# A nanobody against a winged helix regulator

A tryptophan, followed directly by a proline, begins a loop in the binding site of this target, a winged helix family transcriptional regulator from Actinomycetes. All structures and binding outcomes described here came from computation, not measurement.

Target sequence: MDAVRHEVGVRDTRVDPTPTEFRLLATLMAASGGILRRRELVRAAWPEGARVHDNTLDQYLTRLRRKLREAGSDRTISTARGVGHRLT

Starting nanobody (VHH): QVQLVESGGGLVQAGGSLRLSCAASGFTSRIDAMYWYRQAPGKEREWVAAIDTEGGITEYADSVKGRFTISRDNAKNTVYLQMNSLKPEDTAVYYCYVESIRQYWGQGTQVTVSA

Folding the sequences together gives this model.
């Protein structure tokens, strides 16, 4: 995913997304600003069958937001309460 | 060469304990989570537990919660599964799993719990 690598600057290890974070960001980028529900994000980024509590997803999104800021991206992950998340 | 090597399986009586290990080596990229799955004869492979390497977040299947504990040695890319209060229903081949650029499975370690 060249676009994801460009967005977070994979050469800086503190900014580099982890594999799960990479898949989350790639999924959000593929939605082109569309809202993705929590279930859709979990299905795209976590292995089949694995339990992912809401707190776990939220922690990953928080880490991604930080990495986007540190990479100098003008984009962020916004939350539509009760609906889902999107890259804006 | 990427390897996931499980160890620690064996035969144990019901109520007993075993500790499984999974050592990951040869990865050139960061591993952010490691997973345990198991497969009993004639059954589909099922997820058992996960640990997030960065935050230490752990998750468990309902069938093992309170009895199994996943932990990690951050310095060694090694995870452990402490299995207590084992039941015959826990009999299975246990697999370590990592998803990074690709999906990596270990060869499995047999756990057999006798009545």
């Amino acid at each position: 995913m060249d676009a994801v690598r460009h967005e977070v600057g994979v050469r800086d290890t503190r900014v580099d997304p982890t594999p799960t974070e990479f898949r989350l960001l790639a999924t959000l980028m593929a939605a082109s600003g569309g809202i993705l529900r929590r279930r859709e994000l979990v299905r795209a980024a976590w292995p089949e069958g694995a339990r992912v509590h809401d707190n776990t997803l939220d922690q990953y999104l928080t880490r991604l937001r930080r990495k986007l800021r540190e990479a100098g991206s003008d984009r962020t992950i916004s939350t539509a309460r009760g609906v889902g998340h999107r890259l804006t | 060469q990427v390897q996931l090597v499980e160890s620690g399986g064996g035969l144990v009586q019901a109520g007993g304990s075993l500790r499984l290990s999974c050592a990951a080596s040869g990865f050139t990229s960061r591993i952010d989570a490691m997973y345990w799955y198991r497969q009993a004869p004639g059954k589909e492979r099922e997820w058992v537990a996960a640990i997030d390497t960065e935050g230490g977040i752990t998750e468990y299947a309902d069938s093992v919660k309170g009895r199994f504990t996943i932990s990690r040695d951050n310095a060694k890319n090694t995870v452990y599964l402490q299995m207590n209060s084992l039941k015959p229903e826990d009999t299975a081949v246990y697999y370590c799993y990592v998803e990074s650029i690709r999906q990596y499975w270990g060869q499995g370690t047999q756990v057999t719990v006798s009545a």

Residues are numbered sequentially along each chain, not by an antibody scheme. Every round made substitutions in the working design, the best nanobody up to that point, and was compared with it.

## The helical face

In the D52L variant, the predicted interaction with the target was roughly preserved. D52, in CDR2, had formed a salt bridge with target R63 and had both hydrogen-bonded to and packed against target Y60. Leucine only grazed the surface, but binder D32 and T53 took up contacts with Y60, which may have compensated. The working design kept D52.

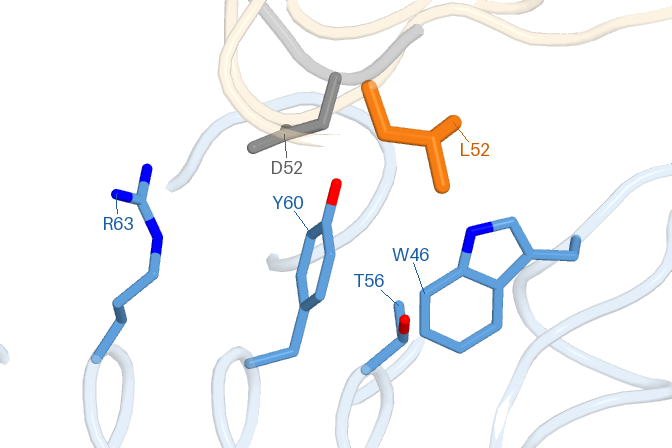
D52L beside target W46, T56, Y60 and R63, with the old side chain gray, the new one orange and target residues blue. Here and below, any dashes link polar atoms that lie close in one sampled model; only those that persist from model to model count as bonds in the text.

Checked in silico, A33N with E99D looked like an upgrade, and both were carried forward. In CDR1, alanine had made no steady contact, whereas asparagine hydrogen-bonded to target T20 and Y60, although binder D52 lost its contacts with Y60. In CDR3, the shorter aspartate kept glutamate's salt bridge to target R23 but not its packing. The new hydrogen bonds were a plausible cause, but neither substitution was tested alone.

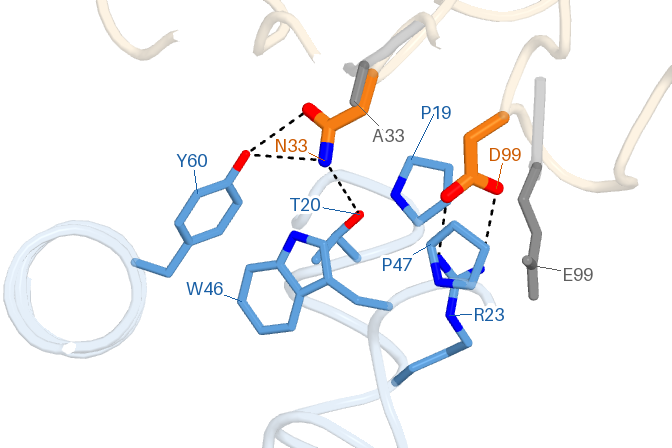
A33N and E99D with target P19, T20, R23, W46, P47 and Y60.

The I57H variant was predicted to bind less strongly than the working design and was set aside. I57, in CDR2, had packed against the target helix bearing T56 and Q59. The variant gave no reliable pose, so a poor fit of the flat, polar imidazole could only be conjectured.

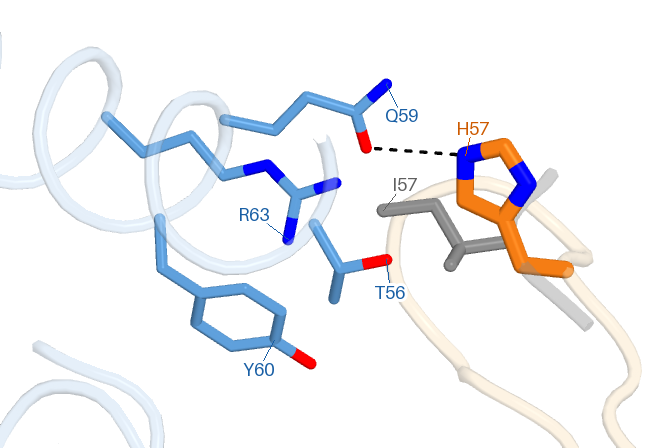
I57H with target T56, Q59, Y60 and R63.

## CDR3 and its neighbours

With S100M, the modelled interaction was greatly strengthened, and the methionine joined the working design. Serine had only brushed target P19 and R23. Methionine packed against P19, while its backbone hydrogen-bonded to R23. Covering the proline ring with a long nonpolar side chain probably outweighed the losses elsewhere, including a salt bridge between binder E54 and target R63.

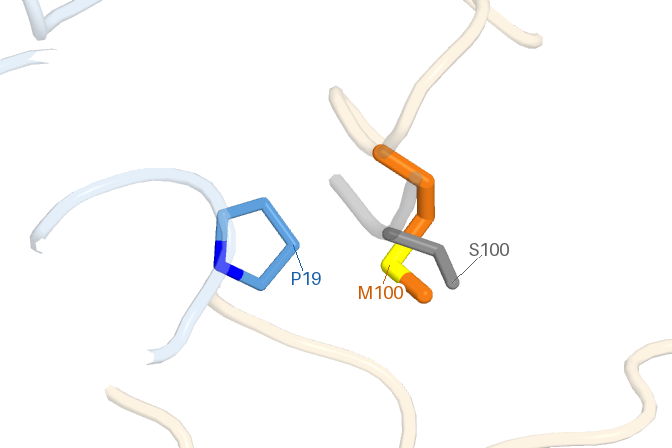
S100M beside target P19.

Y97K looked like a large downgrade in the calculations and was dropped. This CDR3 tyrosine had packed against target P47, which lysine hardly reached, and binder M100 lost its packing on target P19. Aromatic rings pair well with proline, and a flexible, charged chain was probably a poor replacement.

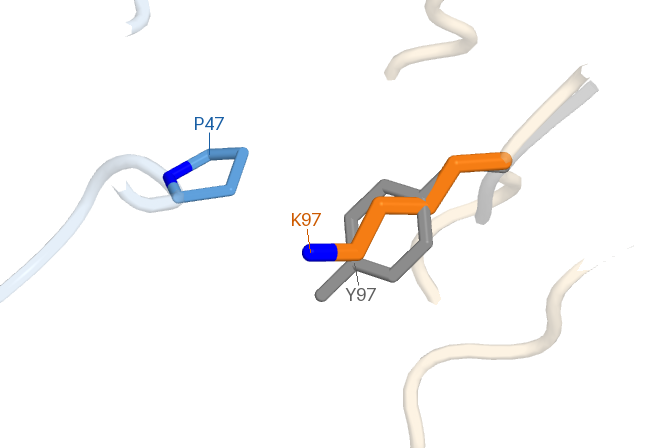
Y97K beside target P47.

The variant combining I57V and Y97I was expected to bind far less strongly, and neither substitution was kept. Valine, a carbon shorter than isoleucine, gave up the packing on target T56, Q59 and Y60, while I97 scarcely met target P47. Binder Y37 and Q103 picked up contacts with P47, but binder M100 again left target P19. The loss could not be assigned to either substitution alone.

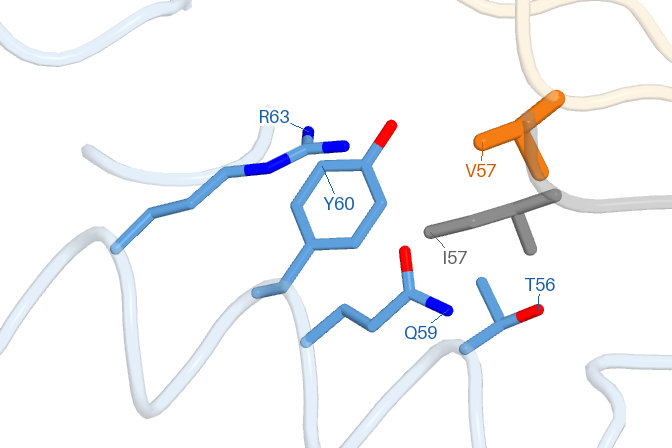
I57V, one of the paired substitutions, with target T56, Q59, Y60 and R63.

## CDR1 and CDR2 across the helices and central loop

In the N33I variant, the computed interaction was greatly weakened, so asparagine stayed. Its amide had hydrogen-bonded to target Y60, whereas isoleucine lay only loosely against target T20, W46 and Y60. The similar size of the two side chains suggested that polarity mattered here.

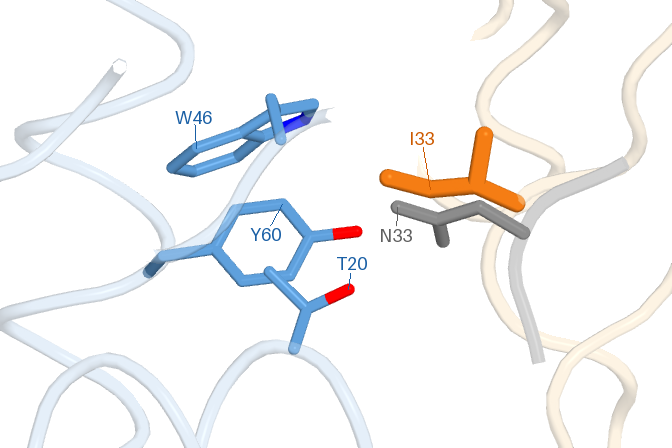
N33I with target T20, W46 and Y60.

Tested computationally, Y35F appeared to be a downgrade and was not adopted. Phenylalanine packed on target W46 and P47 just as this CDR1 tyrosine had. The missing hydroxyl had made no identified hydrogen bond to the target, so the contacts did not explain the loss.

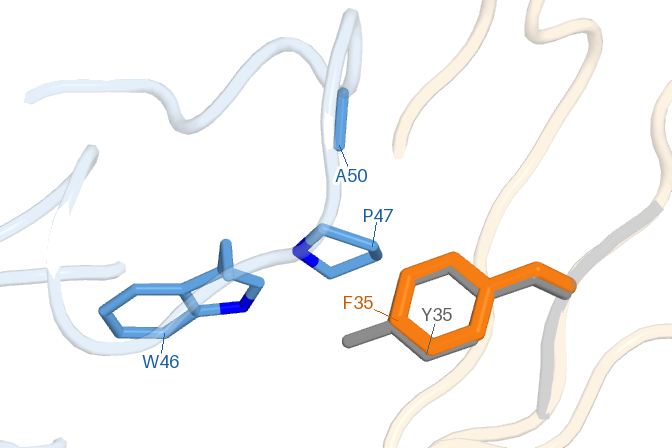
Y35F with target W46, P47 and A50.

The Y35M variant was predicted to bind far more weakly than the working design and was discarded. Methionine packed against target P47 and A50 but no longer against W46, and binder M100 lost its hold on target P19. A flexible chain apparently could not reproduce the ring's fit.

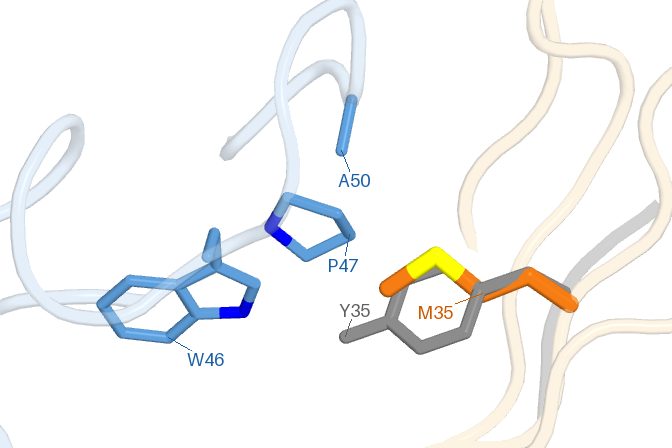
Y35M with target W46, P47 and A50.

With T28V and Y35T together, the modelled interaction was weakened, and both were left behind. CDR1 position 28 made no steady contact as either threonine or valine, while T35 lost the packing on target W46 and only skimmed P47. Position 35 was the likelier cause, though it was not isolated. The penalty was milder than with methionine, so size alone did not order these results.

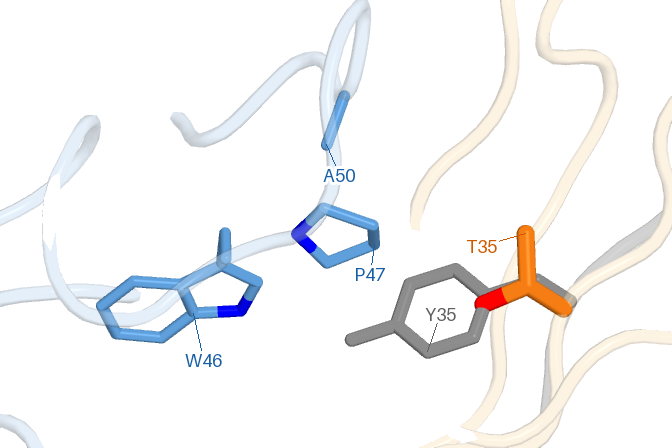
Y35T, one of the paired substitutions, with target W46, P47 and A50.

In silico, I57D looked like a large downgrade and was rejected. Isoleucine had lain against target T56, Q59 and Y60, but with aspartate no pose could be assigned with confidence. As with histidine, a polar group probably suited this packing site poorly, and burying a charge would be especially costly.

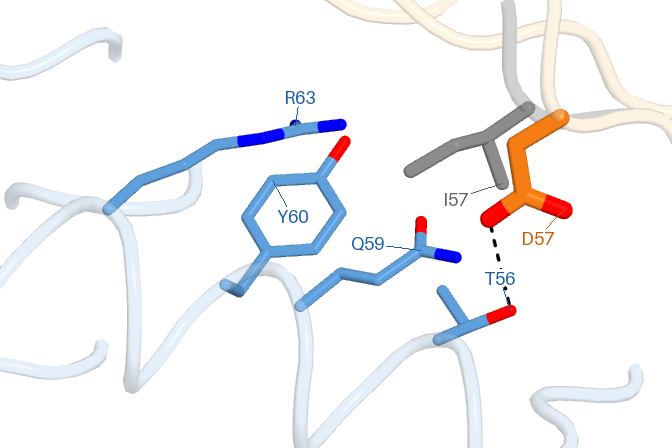
I57D with target T56, Q59, Y60 and R63.

The D32S variant was computed to bind far less strongly, so aspartate remained. D32, in CDR1, had hydrogen-bonded to both the side chain and backbone of target T20, while serine retained only the packing on P19. Carboxylates are well suited to the exposed backbone amides at the start of a helix, and serine was probably too short to do the same job.

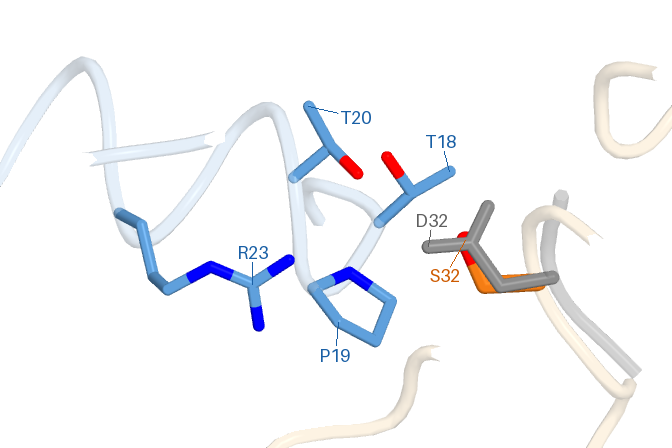
D32S with target T18, P19, T20 and R23.

In the T53Y variant, the predicted interaction was weakened, and the substitution was not retained. This CDR2 threonine had made glancing contact with target T18, and tyrosine found no steady partner. Such a small change in contacts left the loss unexplained.

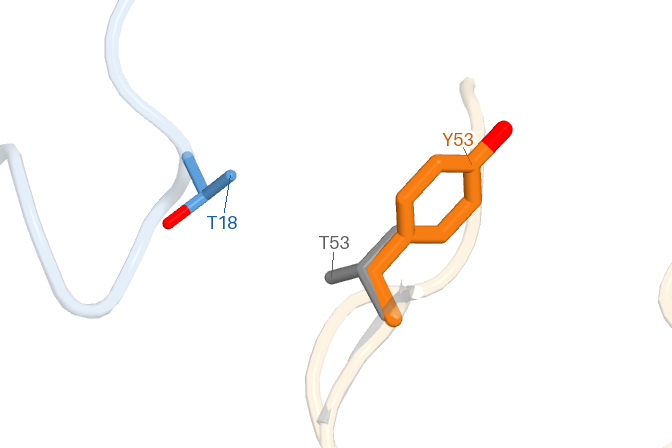
T53Y beside target T18.

Y35W appeared to be a large downgrade when modelled, and tyrosine stayed. The variant yielded no dependable pose to compare with tyrosine's packing on target W46 and P47. The larger indole may not have fitted, consistent with a site sensitive to exact shape.

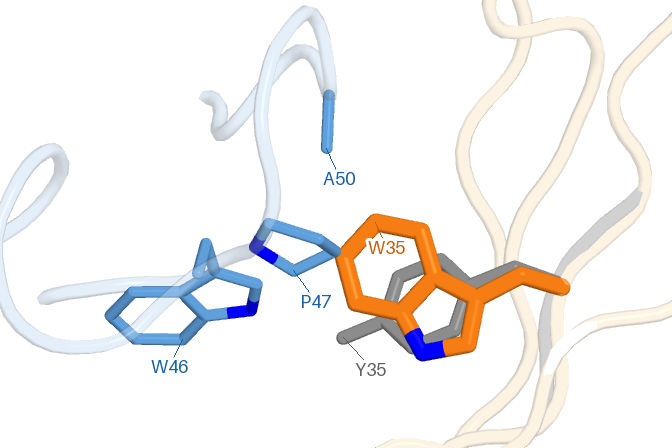
Y35W laid onto the earlier design's pose, with target W46, P47 and A50.

## Around the target's N-terminal loop

The S29G variant was predicted to bind more strongly and became the working design. This CDR1 serine had made no steady contact, and glycine itself only brushed target G9 and V10. Its neighbours changed more: binder T28 and R30 formed backbone-to-backbone hydrogen bonds with G9 and V10, respectively, and R30 packed on V10. Glycine's conformational freedom probably let CDR1 settle alongside the target loop.

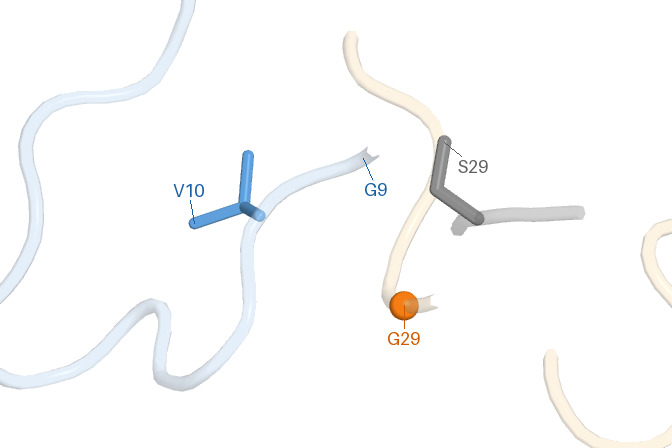
S29G with target G9 and V10.

With M100K, the computed interaction was greatly weakened, and methionine was retained. It had packed on target G9 and P19, with a backbone hydrogen bond to R23. Lysine instead lay against target A44 through P47 in a shifted pose, and binder T28 and R30 lost their contacts with the N-terminal loop. A positive charge was probably unwelcome on a nonpolar patch so near target R23.

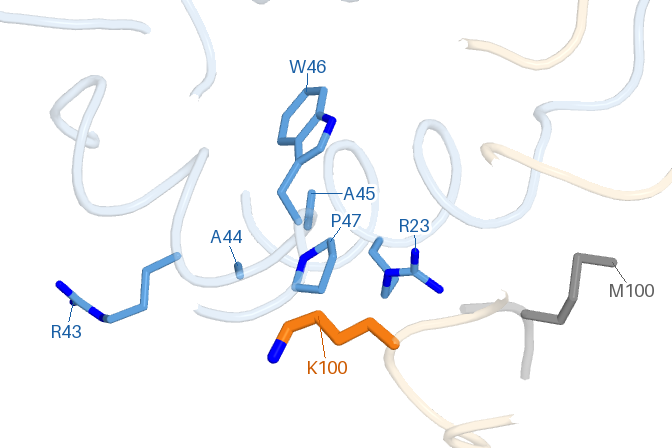
M100K, with the old binder laid onto the new pose, and target R23, R43, A44, A45, W46 and P47.

## The interface as a whole

The best design carried S29G, A33N, E99D and S100M. It was predicted to bind far better than the starting nanobody, with a confidently modelled interface.

Final sequence: QVQLVESGGGLVQAGGSLRLSCAASGFTGRIDNMYWYRQAPGKEREWVAAIDTEGGITEYADSVKGRFTISRDNAKNTVYLQMNSLKPEDTAVYYCYVDMIRQYWGQGTQVTVSA

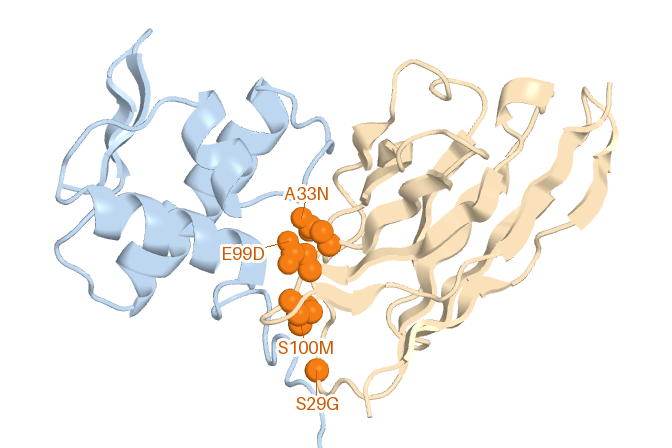
The final complex, with the target pale blue, the binder pale orange and side chains that differ from the start as orange spheres.

The predictions favored covering the target's prolines: methionine at binder position 100 against P19, tyrosine at 97 against P47, and tyrosine at 35 against W46 and P47. Isoleucine at binder position 57 suited the helix carrying target T56, Q59 and Y60.

Among polar contacts, they favored binder D32 at target T20, and binder N33 reaching target T20 and Y60. An acid at binder position 99 paired with target R23, whereas the salt bridge from binder D52 seemed dispensable in the starting design. Glycine at binder position 29 was preferred, apparently because it allowed backbone pairing with the N-terminal loop. Binder Y37, W47, E59 and D62 also engaged the target between E48 and T56, but were never varied.

The predictions argued against lysine at binder positions 97 and 100, histidine or aspartate at 57, serine at 32, isoleucine at 33 and tyrosine at 53. At position 35, even the other aromatic residues tried fell short of tyrosine.